The starting design is an antibody Fv modelled against the tRNA-binding domain of the phenylalanine--tRNA ligase beta subunit from Dehalococcoides mccartyi. The structures and binding effects described here are a prediction model's best guesses, not measurements.

Target: KDKWPNVYVGQIMEVNRHPNADRLVLVKVDWGQGQETVVTGAPNCKAGDKVVFARTGAVLIDGHNGKEMVLKPAVLRGVESCGMVCSERELGLSDEHEGILILPADAPVGMLAS

Starting design: VH: EVQLVESGGGLVQPGGSLRLSCAASGFTVSDFGMHWVRQAPGKGLEWVGWIRADKGNKDYADSVKGRFTISADTSKNTAYLQMNSLRAEDTAVYYCARETRELAYWGQGTLVTVSS VL: DIQMTQSPSSLSASVGDRVTITCRASQDILYYLAWYQQKPGKAPKLLISSARPLQSGVPSRFSGSGSGTDFTLTISSLQPEDFATYYCQQDISRHFTFGQGTKVEIK

Structure prediction before any mutation:
């Protein structure tokens, strides 16, 4: 009951450049029950890596104001992002990391993250 | 090193046309978003438009759409701003800039004066 | 288009002062906000990208904060070279927009 609902172990399937933004990438994430495309500026996205994936509809705590927020689809430079590949900063765990959190290679895709 | 040099500015009458050039060195223009930003005398910055030449994507601010055209010539490593139907309110210094995530590299600007 | 509103439009300050400039977006831009410094006769210089990270070579007295719609640029101890005009800019949209600028003048 103290896990993040709608936040899963995911696996990056592919990383493509954004058509309209030079430093954004399109990340296809397999979260166990399907795949979603996420738009992110993180520099460390690599196919095969295990990541923390938050689905649209996830209830997260915004690390900046401490309030609950519901993750919604966003349009970034004209491309829809459906979900989030979480960083320590985006989870409120650290301010200093610019990249996404990479999990151990044996993390089971589809399991709720904790 | 990345360098951007604008040229082609000058005095032009209302209704006239002018083409600005942004010569690039240190990178290939088709690999990056190339932006035009203008600044009227004593005023703030206004984004004009953008091109991603390798993908054929371009877009324009509403204030210039239909009158201005952005293009690039990869063989000359140069971006262009074709300005038609010029108005007095188009008077500005015009900068070209290369996108990394935000606009990190700018040229020195070229002045366009639209006056009778 | 997303409207960016800066406050104040101008301010006077002394060397050593702490200066805070605010920028408000007309809609949620997440953290897709940049700050630029411009001196007379020069092109703008990027200081901060993505609301917080400083660009290489930018002094640590500059800091950015905020997300969503409300953002700040802070200069912790103003130096003579910091007298300039500062602009915020959003890049979440395909159409970039800038704030109207904040002129920081010597008192």
């Amino acid at each position: 009951k103290d896990k993040w609902p709608n936040v899963y172990v995911g696996q990056i399937m592919e990383v493509n450049r954004h058509p309209n933004a030079d430093r954004l990438v399109l990340v296809k994430v397999d979260w166990g029950q399907g795949q979603e495309t996420v738009v992110t500026g993180a520099p460390n996205c690599k196919a095969g890596d295990k990541v923390v994936f938050a689905r649209t509809g996830a209830v997260l705590i915004d690390g900046h104001n401490g309030k609950e927020m519901v993750l919604k689809p966003a349009v970034l430079r004209g491309v829809e992002s459906c979900g989030m590949v979480c960083s320590e900063r985006e989870l409120g765990l650290s301010d200093e990391h610019e990249g996404i959190l990479i999990l151990p290679a044996d993390a089971p895709v589809g399991m709720l993250a904790s | 090193e990345v360098q951007l040099v604008e040229s082609g500015g000058g005095l032009v009458q209302p209704g006239g046309s002018l083409r600005l050039s942004c010569a690039a060195s240190g990178f290939t223009v088709s690999d990056f978003g190339m932006h035009w930003v203008r600044q009227a005398p004593g005023k703030g910055l206004e984004w004009v438009g953008w091109i991603r030449a390798d993908k054929g994507n371009k877009d324009y601010a509403d204030s210039v759409k239909g009158r201005f055209t952005i293009s690039a010539d990869t063989s000359k490593n140069t971006a262009y701003l074709q300005m038609n139907s010029l108005r007095a309110e188009d008077t500005a210094v015009y900068y070209c800039a290369r996108e990394t995530r935000e606009l990190a590299y700018w040229g020195q600007g070229t002045l366009v004066t639209v006056s009778s | 288009d997303i409207q960016m509103t800066q406050s104040p439009s101008s301010l006077s300050a002394s060397v050593g002062d702490r200066v805070t400039i605010t920028c408000r977006a007309s809609q949620d831009i997440l953290y897709y906000l940049a700050w630029y410094q411009q001196k007379p006769g020069k092109a703008p210089k990027l200081l901060i990208s993505s609301a917080r990270p400083l660009q290489s070579g930018v002094p640590s007295r500059f800091s950015g904060s905020g997300s969503g719609t409300d953002f700040t640029l802070t200069i912790s101890s103003l130096q003579p070279e910091d007298f300039a005009t500062y602009y915020c800019q959003q890049d979440i949209s395909r159409h970039f927009t800038f704030g109207q600028g904040t002129k920081v003048e010597i008192k």

Numbering runs sequentially along each chain rather than following an antibody scheme. The heavy chain sits mainly against the target loop spanning P19 to R23, while the light chain covers target L24 and a second loop, L76 to G78. Each variant is built on the best design so far, the template, and compared with it.

Judge the variant with R to E at light-chain position 52: does predicted binding drop?

Result: No, it holds steady. The arginine in CDR-L2 only grazes target H64, whereas glutamate rests against it and forms a salt bridge with target R89. The charges look better matched, but no clear benefit follows, and the template stays.

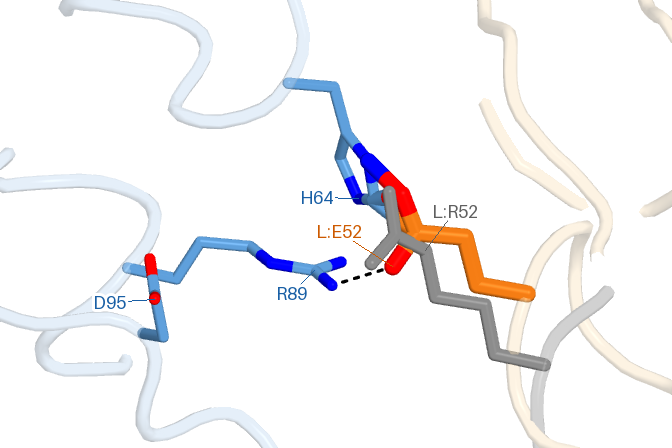
R to E at light-chain position 52, with the old side chain gray, the new one orange, and target H64, R89 and D95 blue. The close-ups each come from a single predicted structure, whose polar contacts are dashed; the text follows the consensus of the predictions, so the two can differ.

Is R to Y at light-chain position 94 neutral for modelled binding?

Result: No, it is highly detrimental. This CDR-L3 arginine lies against target R77 and G78. A rigid ring may fit poorly where the flexible side chain does, but the variant cannot be placed reliably on the target, so that remains a guess.

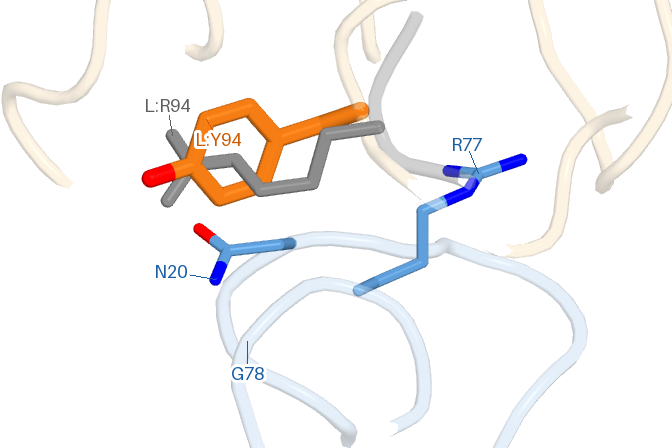
R to Y at light-chain position 94, with target N20, R77 and G78.

Should R to Y at heavy-chain position 101, paired with R to Y at light-chain position 94, be avoided?

Result: Yes, predicted binding drops sharply. In the template, heavy-chain R101 in CDR-H3 touches target R23 and hydrogen-bonds to the backbone of target G41. The variant gives no dependable structure. Since the light-chain replacement is very damaging alone, we learn little about tyrosine at position 101.

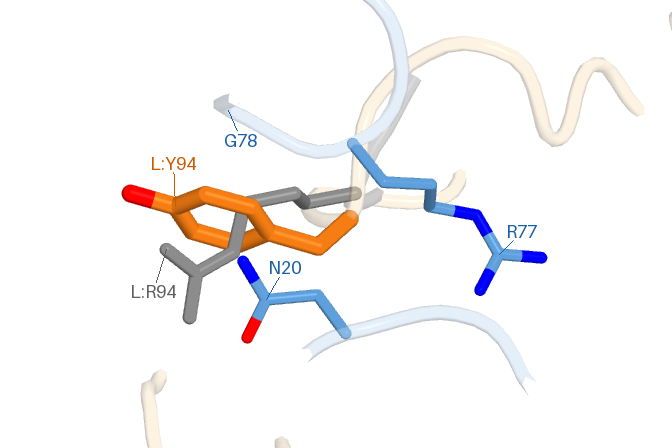
R to Y at light-chain position 94 in the paired variant, with target N20, R77 and G78.

Does Y to E at light-chain position 31 strengthen the binder's hold?

Result: No, computed binding stays roughly where it was. The CDR-L1 tyrosine has no consistent partner, while glutamate touches and hydrogen-bonds to target H64. The new bond may only repay the cost of drawing a charged group out of water.

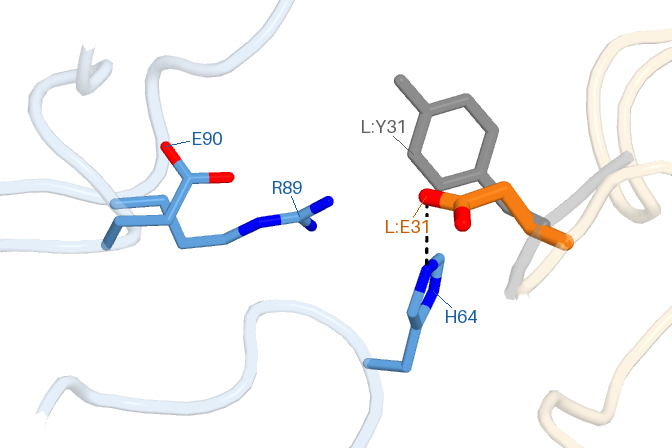
Y to E at light-chain position 31, with target H64, R89 and E90.

Compare Y to F at light-chain position 31 with the template: which is expected to bind more tightly?

Result: Neither; they look equivalent. Neither ring engages the target consistently, so removing the hydroxyl probably takes nothing from the interface. The starting design remains the template.

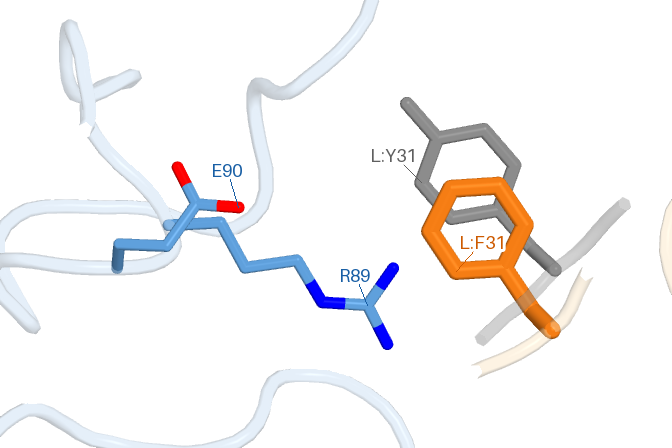
Y to F at light-chain position 31, with target R89 and E90.

Judge F to E at light-chain position 96: does predicted binding drop?

Result: Yes, steeply. This CDR-L3 phenylalanine presses against target R77, and aromatic faces are good partners for arginine. Glutamate offers an opposite charge but removes that surface, which may matter more. The variant's placement is too uncertain to confirm this.

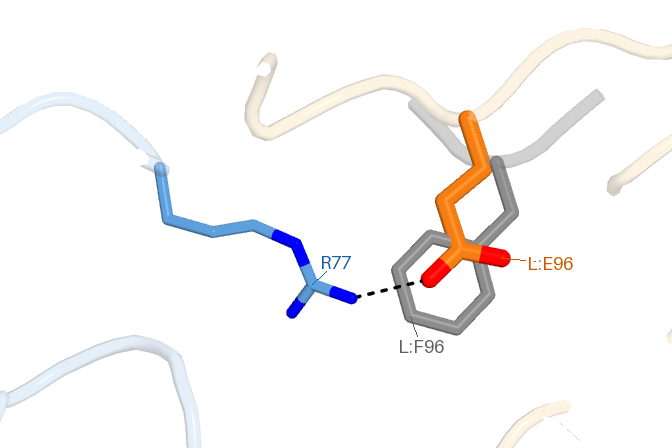
F to E at light-chain position 96, with target R77.

Is R to G at heavy-chain position 101 a neutral change?

Result: No, it is predicted to benefit binding. The arginine hydrogen-bonds to the backbone of target G41, but also holds its positive charge against target R23. Glycine only brushes target R23 and R77. Relief from repulsion or crowding plausibly outweighs the lost bond, and this variant becomes the template.

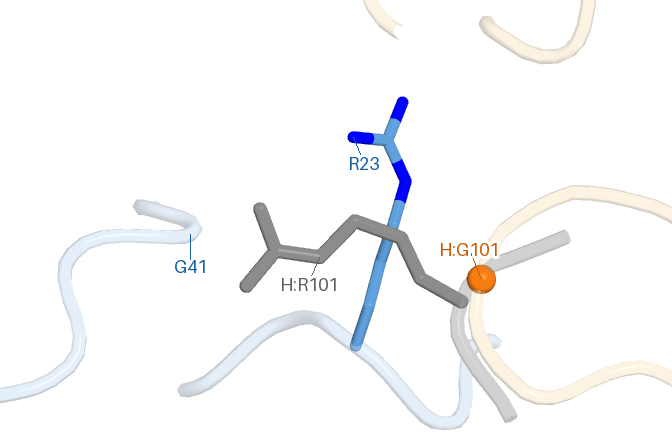
R to G at heavy-chain position 101, with target R23 and G41.

Should the light-chain pair of S to T at position 50 and I to L at position 92 be avoided?

Result: Yes, modelled binding drops. In CDR-L2, threonine loses the serine's hydrogen bond to target R23, and light-chain Y32 also loses contact with that arginine. In CDR-L3, leucine preserves the packing against target L76 and the backbone bond to target R77. Suspicion falls on position 50, though neither replacement is tested alone.

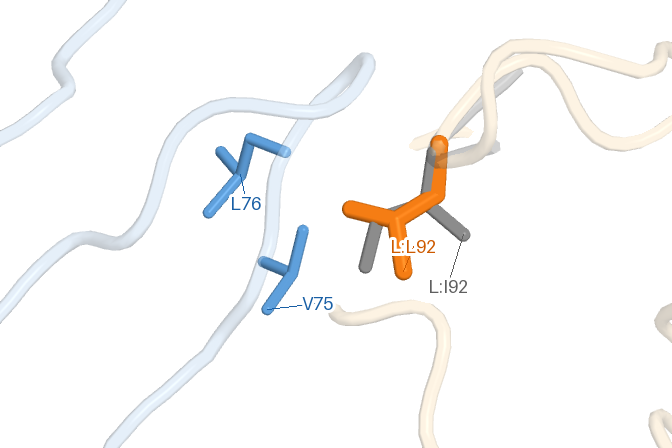
I to L at light-chain position 92, with target V75 and L76.

Does F to H at heavy-chain position 32 strengthen the hold on the target?

Result: Yes, it strengthens predicted binding. Phenylalanine in CDR-H1 scarcely reaches target D22, while histidine hydrogen-bonds to it. A ring with polar nitrogens seems a better neighbour for a carboxylate. The replacement joins the template.

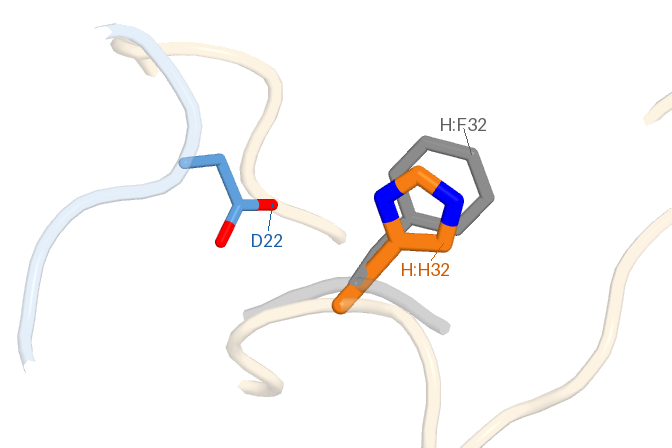
F to H at heavy-chain position 32, with target D22.

Compare Y to F at light-chain position 31 with this updated template: which binds more tightly in the model?

Result: Neither; they come out about even. The tyrosine now leans on target H64, and phenylalanine does the same, suggesting that the ring suffices. Heavy-chain G101 gains a backbone hydrogen bond to target R77 without a clear payoff. Tyrosine stays.

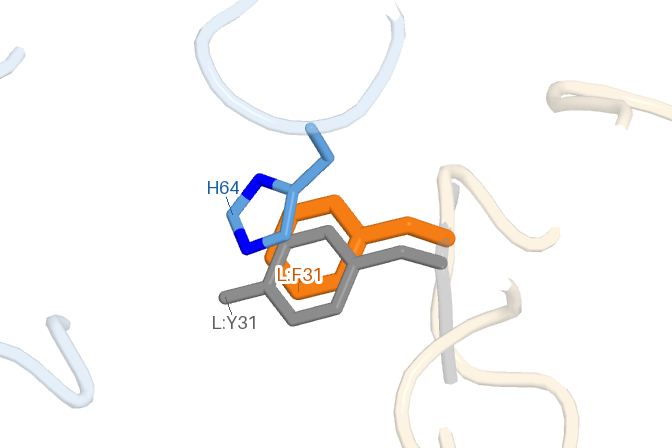
Y to F at light-chain position 31, with target H64.

Judge the heavy-chain variant with K to N at position 55 and T to D at position 100: does predicted binding drop?

Result: No, it climbs. In CDR-H2, a lysine near positively charged target R17 gives way to an asparagine that hydrogen-bonds to the backbone of target P19. In CDR-H3, a threonine skimming target D22 becomes an aspartate that forms a salt bridge with target R23.

Nearby contacts shift too. The heavy-chain D31 backbone bonds to target R17, and heavy-chain R52 trades its salt bridge with target D22 for contacts with P19. Target R23 loses heavy-chain E102 and light-chain Y32 as partners. Better charge matching may explain the gain, but neither replacement can take sole credit. Both enter the template.

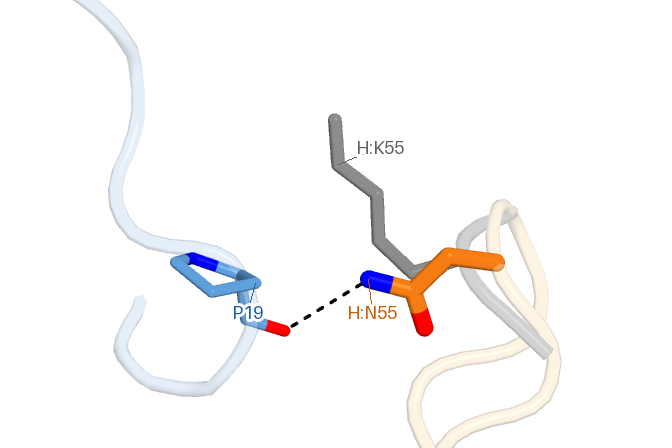
K to N at heavy-chain position 55, with target P19.

Is R to D at light-chain position 52 neutral for computed binding?

Result: Yes, neutral. In this template, arginine rests on target H64 but sits near the like charge of target R89. The shorter aspartate removes that repulsion along with most of the contact, so the effects may cancel.

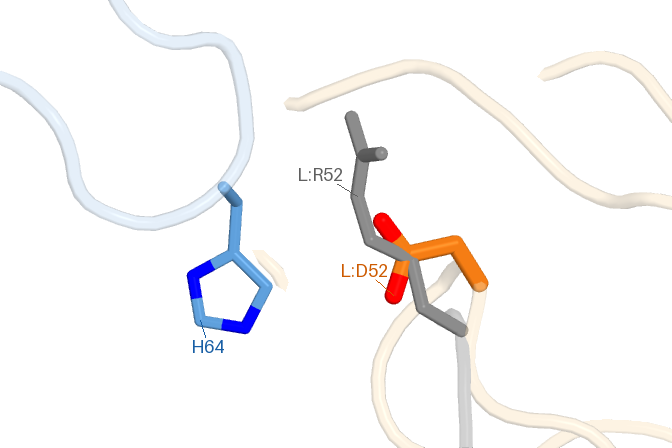
R to D at light-chain position 52, with target H64.

Should D to G at heavy-chain position 100, together with R to S at light-chain position 52, be avoided?

Result: Not necessarily; predicted binding is about the same. Glycine swaps the salt bridge with target R23 for a backbone hydrogen bond. Serine hardly touches target H64 and puts no charge near R89. The salt bridge appears dispensable in this combination, but the template is unchanged.

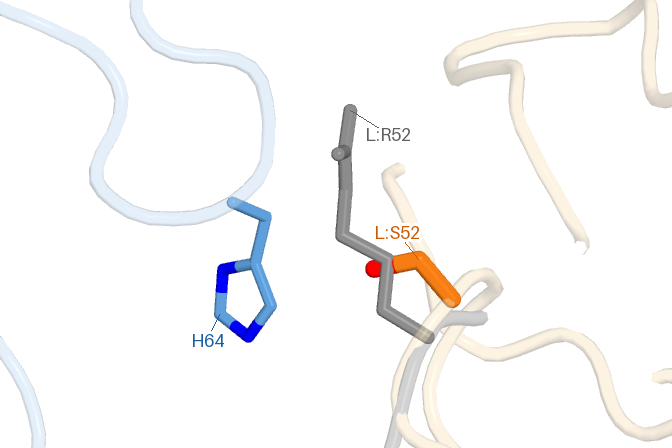
R to S at light-chain position 52, with target H64.

Does P to R at light-chain position 53 tighten the binder's grip?

Result: No, modelled binding hardly moves. The CDR-L2 proline makes no lasting contact, while arginine reaches target E98 to form a salt bridge. Such pairs often contribute little at the watery edge of an interface, which may apply here. Proline stays.

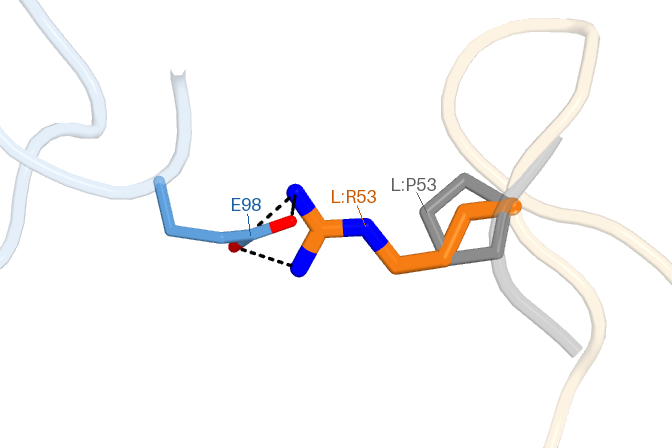
P to R at light-chain position 53, with target E98.

Compare the template with the heavy-chain variant carrying H to K at position 32 and D to E at position 100: which is predicted to bind more tightly?

Result: Neither has the edge. Lysine turns the hydrogen bond with target D22 into a salt bridge, while glutamate loses the bridge to target R23. Heavy-chain D31 gains a salt bridge with target R17, and target D22 switches backbone partners from heavy-chain G33 to G101. Gains and losses seem to balance, and neither replacement is kept.

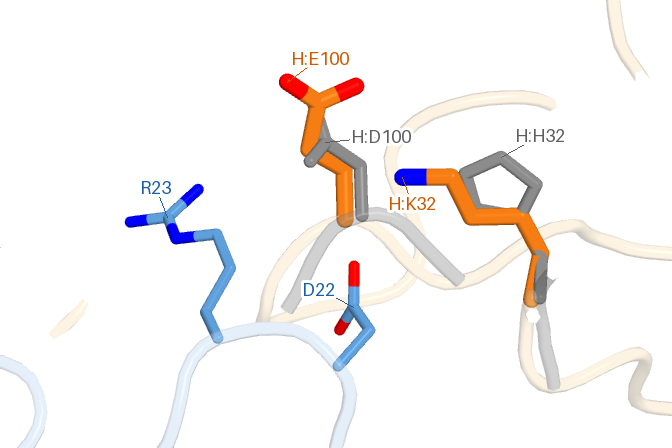
H to K at heavy-chain position 32 and D to E at position 100, with target D22 and R23.

Judge the light-chain variant with D to Q at position 91 and I to D at position 92: does expected binding drop?

Result: Yes, by a wide margin. The CDR-L3 aspartate holds target R77 through a salt bridge, packing and a backbone hydrogen bond, whereas glutamine makes only glancing contact. At position 92, aspartate keeps the backbone bond to target R77 but loses isoleucine's hydrophobic contact with L76. Heavy-chain G101 also lets go of target R77, and light-chain R94 of target N20. Either replacement, or both, could be responsible.

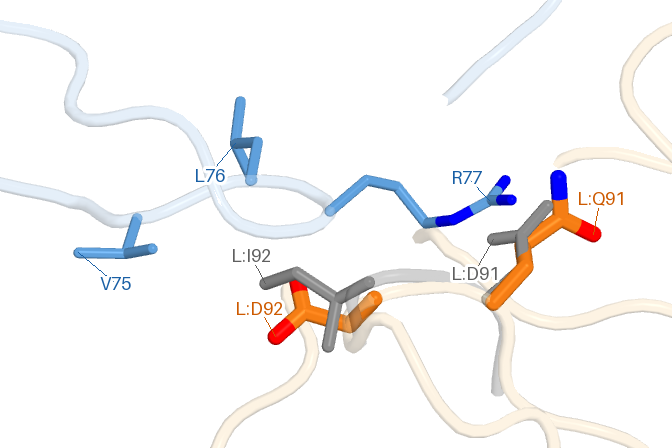
D to Q at light-chain position 91 and I to D at position 92, with target V75, L76 and R77.

Is W to S at heavy-chain position 50, combined with S to Q at light-chain position 93, neutral for predicted binding?

Result: Yes, neutral. Serine gives up the CDR-H2 tryptophan's contact with target N20. Heavy-chain R52 may compensate, leaving target H18 and P19 to lie against N20 and A21 and pair with D22, although heavy-chain D31 loses its bond to target R17. Light-chain position 93 only grazes target R77 with either side chain. The template stands.

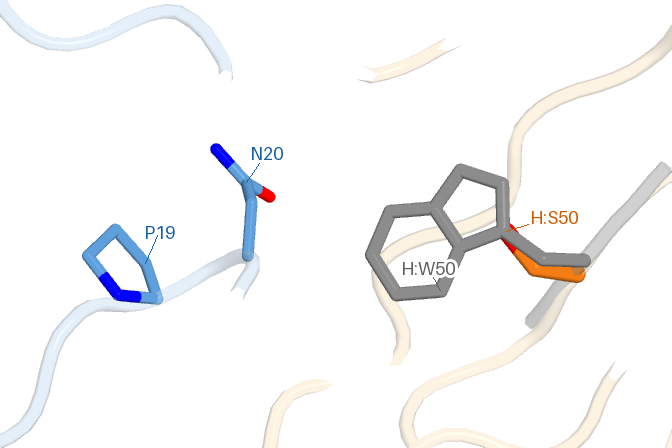
W to S at heavy-chain position 50, with target P19 and N20.

The best design overall carries four heavy-chain replacements: F to H at position 32, K to N at position 55, T to D at position 100 and R to G at position 101. It is predicted to bind far better than the start, with a confidently modelled interface.

Final design: VH: EVQLVESGGGLVQPGGSLRLSCAASGFTVSDHGMHWVRQAPGKGLEWVGWIRADNGNKDYADSVKGRFTISADTSKNTAYLQMNSLRAEDTAVYYCAREDGELAYWGQGTLVTVSS VL: DIQMTQSPSSLSASVGDRVTITCRASQDILYYLAWYQQKPGKAPKLLISSARPLQSGVPSRFSGSGSGTDFTLTISSLQPEDFATYYCQQDISRHFTFGQGTKVEIK

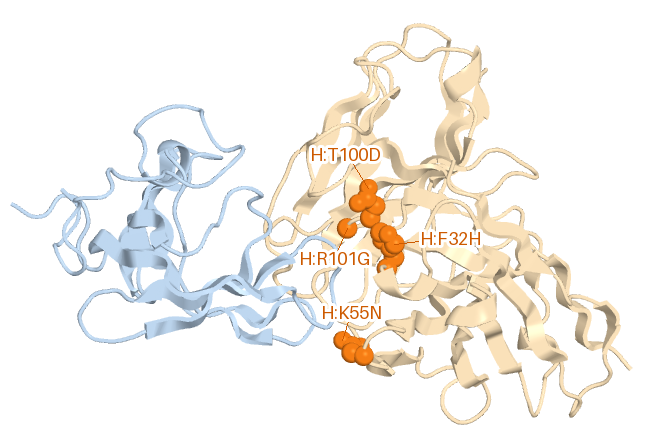
The whole final complex, with the target pale blue, the binder pale orange and side chains that differ from the start as orange spheres.

What does this target want from a binder? Around target L76 and R77, the predictions favor packing surfaces alongside well-placed acids. Light-chain F96 and R94 lie against R77, light-chain D91 and heavy-chain E99 pair with its charge, and light-chain I92 and Y32 cover L76.

Along target R17 to R23, they favor polar partners and less positive charge: a hydrogen-bond donor at heavy-chain position 32, glycine at 101, and asparagine at 55 together with aspartate at 100, though position 100 tolerates alternatives in the combinations tried.

The light-chain replacements to avoid, on these predictions, are tyrosine at 94, glutamate at 96, glutamine at 91 with aspartate at 92, and threonine at 50 with leucine at 92. New contacts from light-chain positions 31, 52 and 53 make little difference, so the predictions favor keeping CDR-L3 intact while matching the heavy chain to the charges of the loop it faces.